Q: The target is the pilus assembly protein HicB from Acetobacter: MAQQTNGRYVVGSLSCDDAITGFWGETLDDGRYLPRRFDSENEANAAIREMADKTLEAYHRGNMASPSSVDDFTVADASSPIIATMLEETFPDLVQDAPSPTENHPTP

The starting nanobody, our first reference, is: QVQLVESGGGLVQAGGSLRLSCAASGFTVSRYFMGWYRQAPGKQRELVAAIFLNFPPSYADFVKGRFTISRGNAKNTVYLQMNSLSVEDTAVYYCATVEARRPGGLAGDYWGQGTQVTVSS

Predicted structure:
Amino acid sequence: MAQQTNGRYVVGSLSCDDAITGFWGETLDDGRYLPRRFDSENEANAAIREMADKTLEAYHRGNMASPSSVDDFTVADASSPIIATMLEETFPDLVQDAPSPTENHPTP
Amino acid sequence: QVQLVESGGGLVQAGGSLRLSCAASGFTVSRYFMGWYRQAPGKQRELVAAIFLNFPPSYADFVKGRFTISRGNAKNTVYLQMNSLSVEDTAVYYCATVEARRPGGLAGDYWGQGTQVTVSS
Repeated sequence: MAQQTNGRYVVGSLSCDDAITGFWGETLDDGRYLPRRFDSENEANAAIREMADKTLEAYHRGNMASPSSVDDFTVADASSPIIATMLEETFPDLVQDAPSPTENHPTP
Repeated sequence: QVQLVESGGGLVQAGGSLRLSCAASGFTVSRYFMGWYRQAPGKQRELVAAIFLNFPPSYADFVKGRFTISRGNAKNTVYLQMNSLSVEDTAVYYCATVEARRPGGLAGDYWGQGTQVTVSS
């Protein structure tokens, strides 16, 4: 069963000019695609480092043309009004009234 | 370095229009989140309008239909066209973006200095 998290932090993907162009997401068991959440900055940064390390390993094995760097990502606070707005634009399922692909519970 | 400079504020009669400009330097507005926020005396700063990538612009419920946010990419500028202004729209209007950080730090809000809009009855 996919976890719904209420973690405060998200990871943003950066363009070459350091604009946030997207966020890491995950698909839940109910089919919703939501931002991947972290409970602390340290956890979010550890996930970024793990991604960079894994892509570097794949690059050295010849399985990837270009590895990701820790500099390709940033940690953002999902409680910030600006970040919250960007997340709502990026993740339609975050609005919570959107029906899931497999379940749709009528309200009373 | 990121800079945002708002202009176009002033005094206007109720029912009138103003066009606010936010000139950006140090980055390209077409890739960045750009938002207009406002703060009236005694109130908290609130979102007015936002534009992000190719998503449809966002508007606060109180301004829907009266205001339009747009980009002038050739001038690296974001605009807020404000029509049908009322006394309740009197506030300082701020342009805002997000300034990303290297790993190990949080992305941070960046605010312009603000431009005063005053609507007289």

Where do they meet?

A: The site spans HicB's helical stretch from Pro81 to Thr90, strand residues Thr74 to Ala76, and a loop carrying Asp17 and Asp18. Numbering is sequential along each chain, not an antibody scheme. Every structure, gain, loss and tie here is computed rather than measured.

Q: Binder Thr28 has no steady contact, while Ala107 in CDR3 pairs backbones with target Val75 and touches Ala76. Does T28R with A107M reduce binding?

A: Yes, predicted binding falls sharply. No reliable pose emerges. Methionine may crowd the backbone pairing, but either mutation could be responsible.

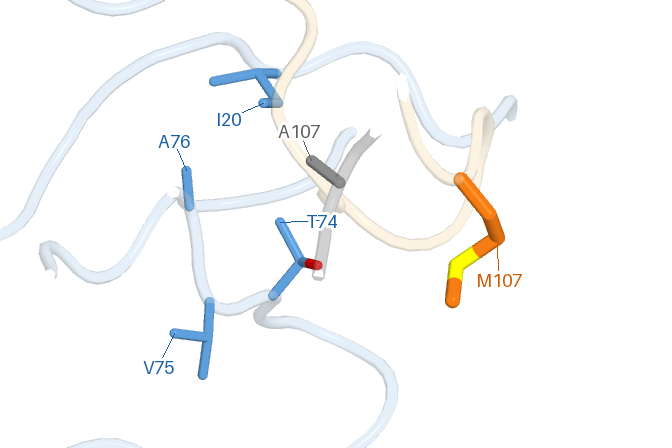
A107M overlaid on the reference pose near target Thr74, Val75 and Ala76, with the old side chain gray, the new orange and target residues blue. These views use one predicted model apiece and draw its polar contacts as dashes; the text counts only contacts that most of the models share.

Q: Phe33 in CDR1 rests against target Ile82, Thr85 and Met86; binder Gly104 has no lasting partner. Does the F33H, G104L variant hold on as well as before?

A: No, it is predicted to hold far less well, with no clear placement. Histidine may be too polar for that largely hydrophobic patch.

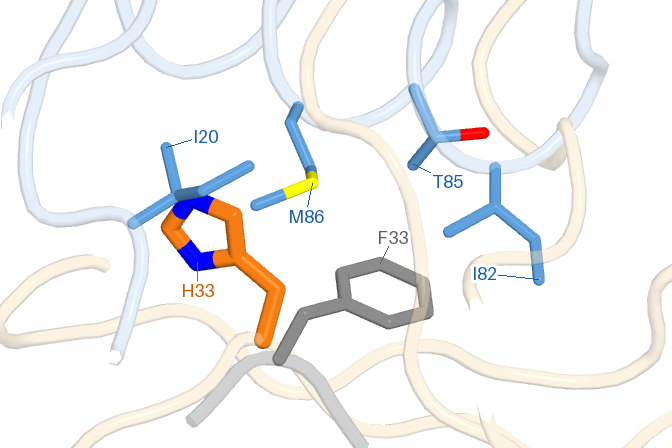
F33H overlaid on the reference pose near target Ile82, Thr85 and Met86.

Q: Phe55 in CDR2 lies against target Glu89 and Thr90, along the helix from binder Phe33. Is F33L with F55Y harmful or helpful?

A: Very harmful, apparently. The pose is uncertain. Leucine keeps the hydrophobicity, so the flat ring at 33 may matter too.

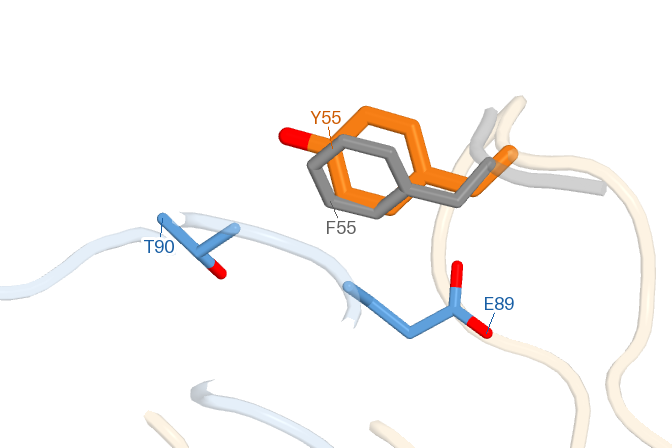
F55Y overlaid on the reference pose near target Glu89 and Thr90.

Q: In CDR3, Leu106 touches target Tyr9, Glu41, Val75 and Ala76, and Asp109 meets target Ile82. Is the L106I, D109V variant predicted to be the better binder?

A: No, predicted comparable, so the reference stays. Isoleucine keeps only Glu41 and Val75, valine still meets Ile82, and binder Arg102 gains contacts, including a salt bridge to target Asp18. Gains and losses may cancel.

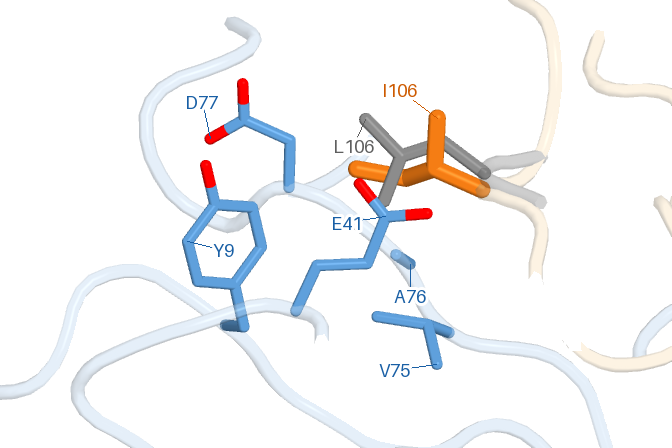
L106I beside target Tyr9, Glu41, Val75 and Ala76.

Q: Binder Leu53 leans on target Thr21. Does L53V, with F33W at the helix contact, reduce binding?

A: Yes, the predicted drop is large. No convincing pose results; tryptophan may be too bulky against the helix.

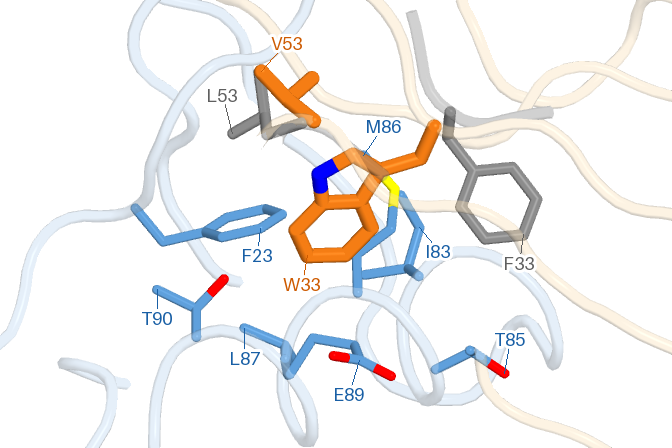
F33W and L53V overlaid on the reference pose near target Phe23, Thr85 and Met86.

Q: Binder Ala96 grazes target Ile82, and binder Arg101 brushes target Leu14, Phe73 and Thr74. Does the A96E, R101N variant hold on as well?

A: No, its modelled hold is much weaker, and its position unresolved. Burying a charge beside Ile82 is one plausible cost.

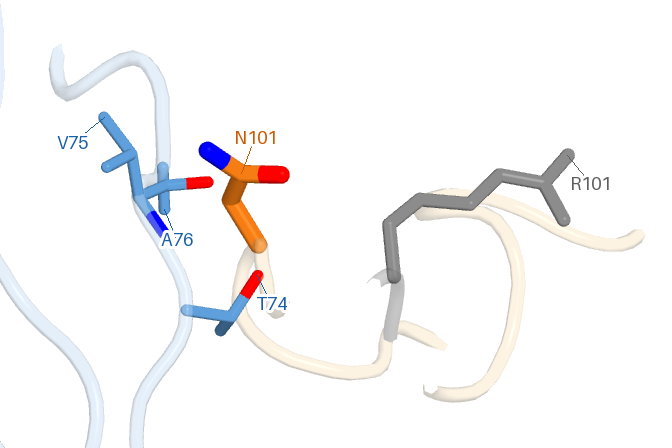
R101N overlaid on the reference pose near target Thr74, Val75 and Ala76.

Q: Binder Ala100 only just reaches target Leu14, Asp18 and Thr74. Is A100H, with F33Y on the helix-facing ring, harmful or helpful?

A: Harmful, the prediction says. Tyrosine keeps target Ile82, Thr85 and Met86, and histidine settles against the residues alanine skimmed, so the contacts don't explain the loss.

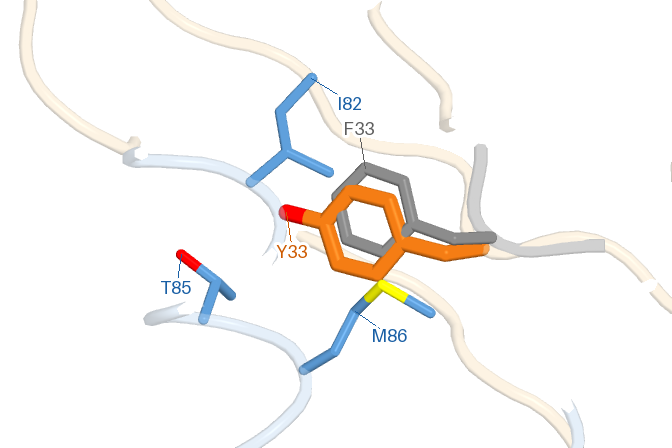
F33Y beside target Ile82, Thr85 and Met86.

Q: Binder Ala50 lightly touches target Thr85, and binder Arg101 has only those glancing contacts. Is the A50L, R101S design predicted to bind better?

A: No, predicted far worse, without a dependable pose. Leucine may crowd the helix, or losing arginine's charge near the acidic loop may hurt.

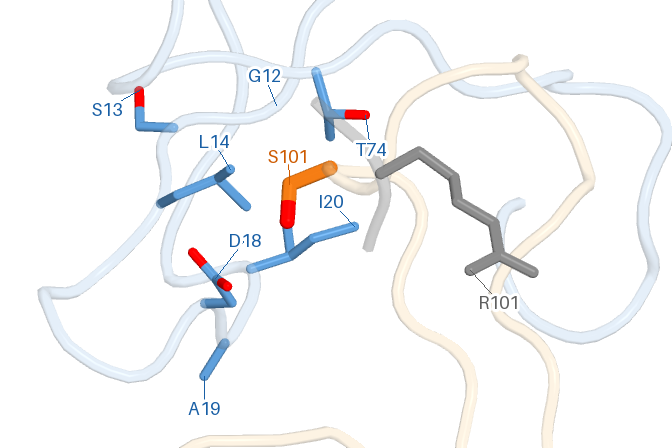
R101S overlaid on the reference pose near target Leu14, Asp18 and Thr74.

Q: In CDR2, Phe52 covers target Ile20 and Met86, while Pro56 skims target Glu89. Does F52S with P56Y reduce binding?

A: Yes, computed binding drops steeply, and no pose is trustworthy. Serine probably leaves hydrophobic surface uncovered, and replacing proline may reshape the loop.

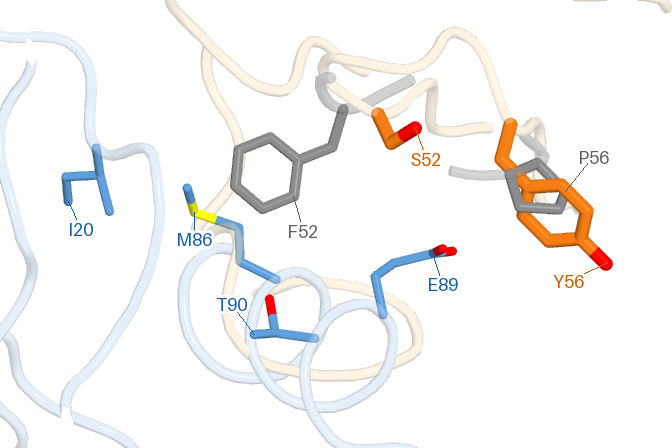
F52S and P56Y overlaid on the reference pose near target Ile20, Met86 and Glu89.

Q: Binder Leu106 sits by target Val75, and binder Asp109 by target Ile82. Does the L106M, D109H variant hold on as well?

A: Yes, about as well by prediction, so the start remains the reference. Methionine keeps leucine's partners and adds target Asp77; histidine hydrogen-bonds to target Ser80 and touches Ile82 and Ile83. The extra contacts bring no clear advantage.

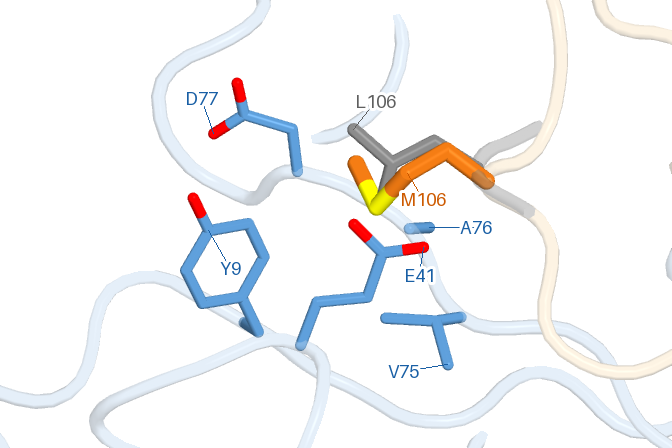
L106M beside target Tyr9, Glu41, Val75 and Asp77.

Q: Binder Phe33 and Phe55 both lie on the target helix. Is F33M with F55H harmful or helpful?

A: Markedly harmful, it appears. The complex has no well-defined arrangement. Flexible methionine may substitute poorly for a rigid ring, though histidine could contribute.

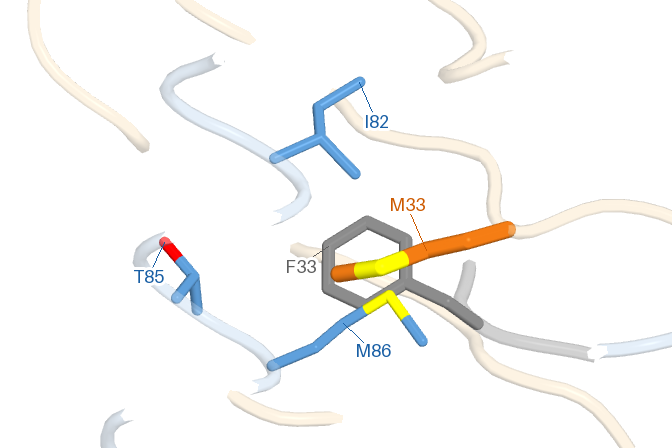
F33M beside target Ile82, Thr85 and Met86.

Q: Ser58 in CDR2 hydrogen-bonds to target Glu89, and binder Leu106 contacts the patch around target Val75. Is the S58N, L106Y variant predicted to be the better binder?

A: Yes, predicted better, and it becomes the reference. Asparagine keeps the hydrogen bond and also presses against Glu89, while tyrosine touches target Glu41 and Val75. The backbones of binder Gly105 and Ala107 gain hydrogen bonds to target Val75 and Thr74, respectively. CDR3 may sit better along the strand, but neither mutation can be credited alone.

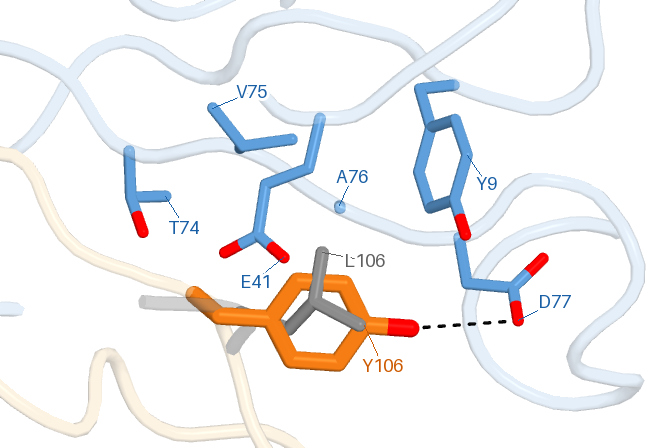
L106Y beside target Glu41, Thr74 and Val75.

Q: Binder Ala96 now nestles against target Ile82, and binder Tyr106 against target Glu41 and Val75. Does A96K with Y106P reduce binding?

A: Yes, predicted binding is far weaker, with no credible pose. Like glutamate earlier, lysine may be too large and charged beside Ile82, and proline could distort the neighboring backbone pairing.

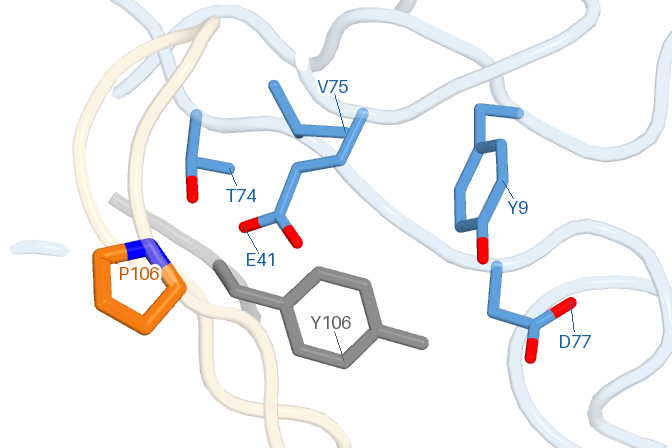
Y106P overlaid on the reference pose near target Glu41, Thr74 and Val75.

Q: Binder Leu53 contacts target Thr21, and Glu99 in CDR3 grazes target Asp18. Does the L53K, E99S variant hold on as well as before?

A: Yes, and it is expected to hold even better, making it the new reference. Lysine still touches Thr21 and adds a hydrogen bond to its backbone. Serine hardly reaches Asp18, and binder Gly105 loses its bond to target Val75. The new bond may help, as may making the binder more positive against an acidic site.

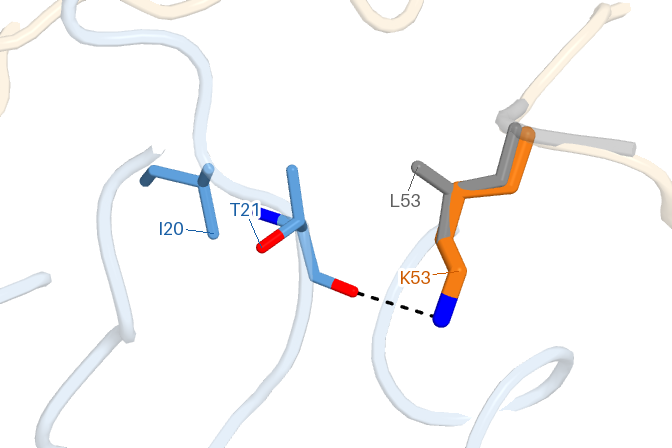
L53K beside target Ile20 and Thr21.

Q: Binder Asp109 now hydrogen-bonds to target Ser80 and touches Ile82; binder Phe55 still meets target Glu89 and Thr90. Is F55Y with D109G harmful or helpful?

A: Strongly harmful, by prediction. Tyrosine keeps both partners, but glycine loses Ser80 and scarcely reaches Ile82. Some packing against target Asp17, Asp18 and Val75 also disappears. Glycine may loosen CDR3, since valine and histidine were tolerated here.

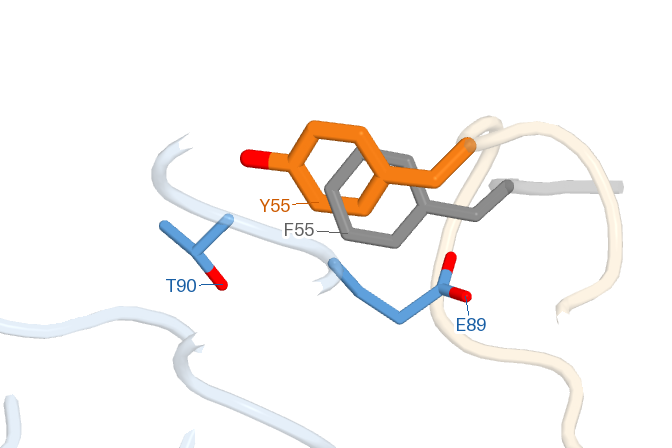
F55Y beside target Glu89 and Thr90.

Q: Arg31 in CDR1 forms a salt bridge with target Asp17. Is R31N, with F55Y at the same helix contact, predicted to bind better?

A: No, predicted comparable, and the reference stays. Asparagine hydrogen-bonds to Asp17, perhaps compensating for the bridge, while tyrosine keeps only target Glu89. F55Y's tolerance here suggests that F33L and D109G drove the losses when paired with it.

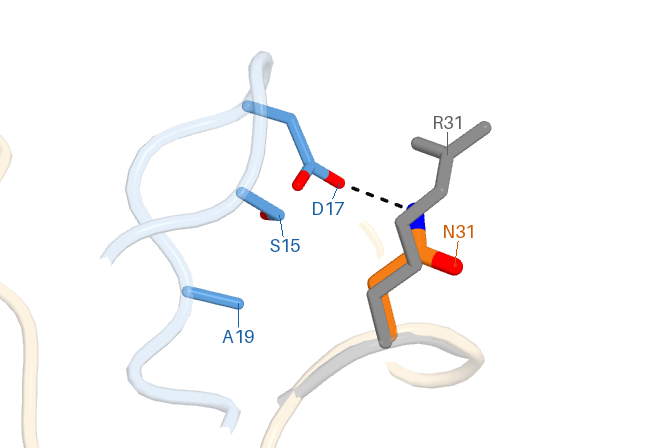
R31N beside target Ser15, Asp17 and Ala19.

Q: Which design ranks highest overall?

A: The one carrying L53K, S58N, E99S and L106Y, predicted to bind far better than the start: QVQLVESGGGLVQAGGSLRLSCAASGFTVSRYFMGWYRQAPGKQRELVAAIFKNFPPNYADFVKGRFTISRGNAKNTVYLQMNSLSVEDTAVYYCATVSARRPGGYAGDYWGQGTQVTVSS

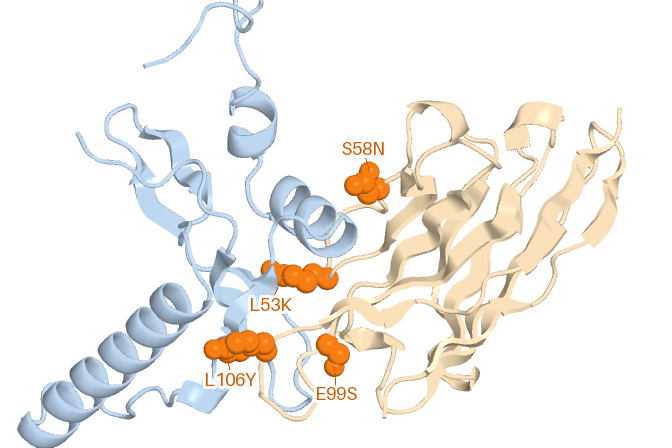
The final complex, with the target pale blue, the binder pale orange and side chains differing from the start as orange spheres.

Q: What does this target want from a binder?

A: The predictions favor hydrophobic cover for target Ile82 and Met86, supplied by binder Phe33, Tyr37, Phe52, Val98 and Trp111. Every design replacing Phe33 fares worse, though always with a second mutation. Along the target strand, they favor small Ala107 pairing backbones with target Val75, next to a sizable residue at 106, tyrosine in the best design.

Around that core, they favor polar or positive binder residues: Arg31 and Arg101 facing target Asp17 and Asp18, neutral Ser99 nearby, Lys53 at target Thr21, and Asn58 at target Glu89. With the caution that mutations come in pairs, they argue against a large charged residue at binder position 96, a small polar one at 52, proline at 106 and glycine at 109.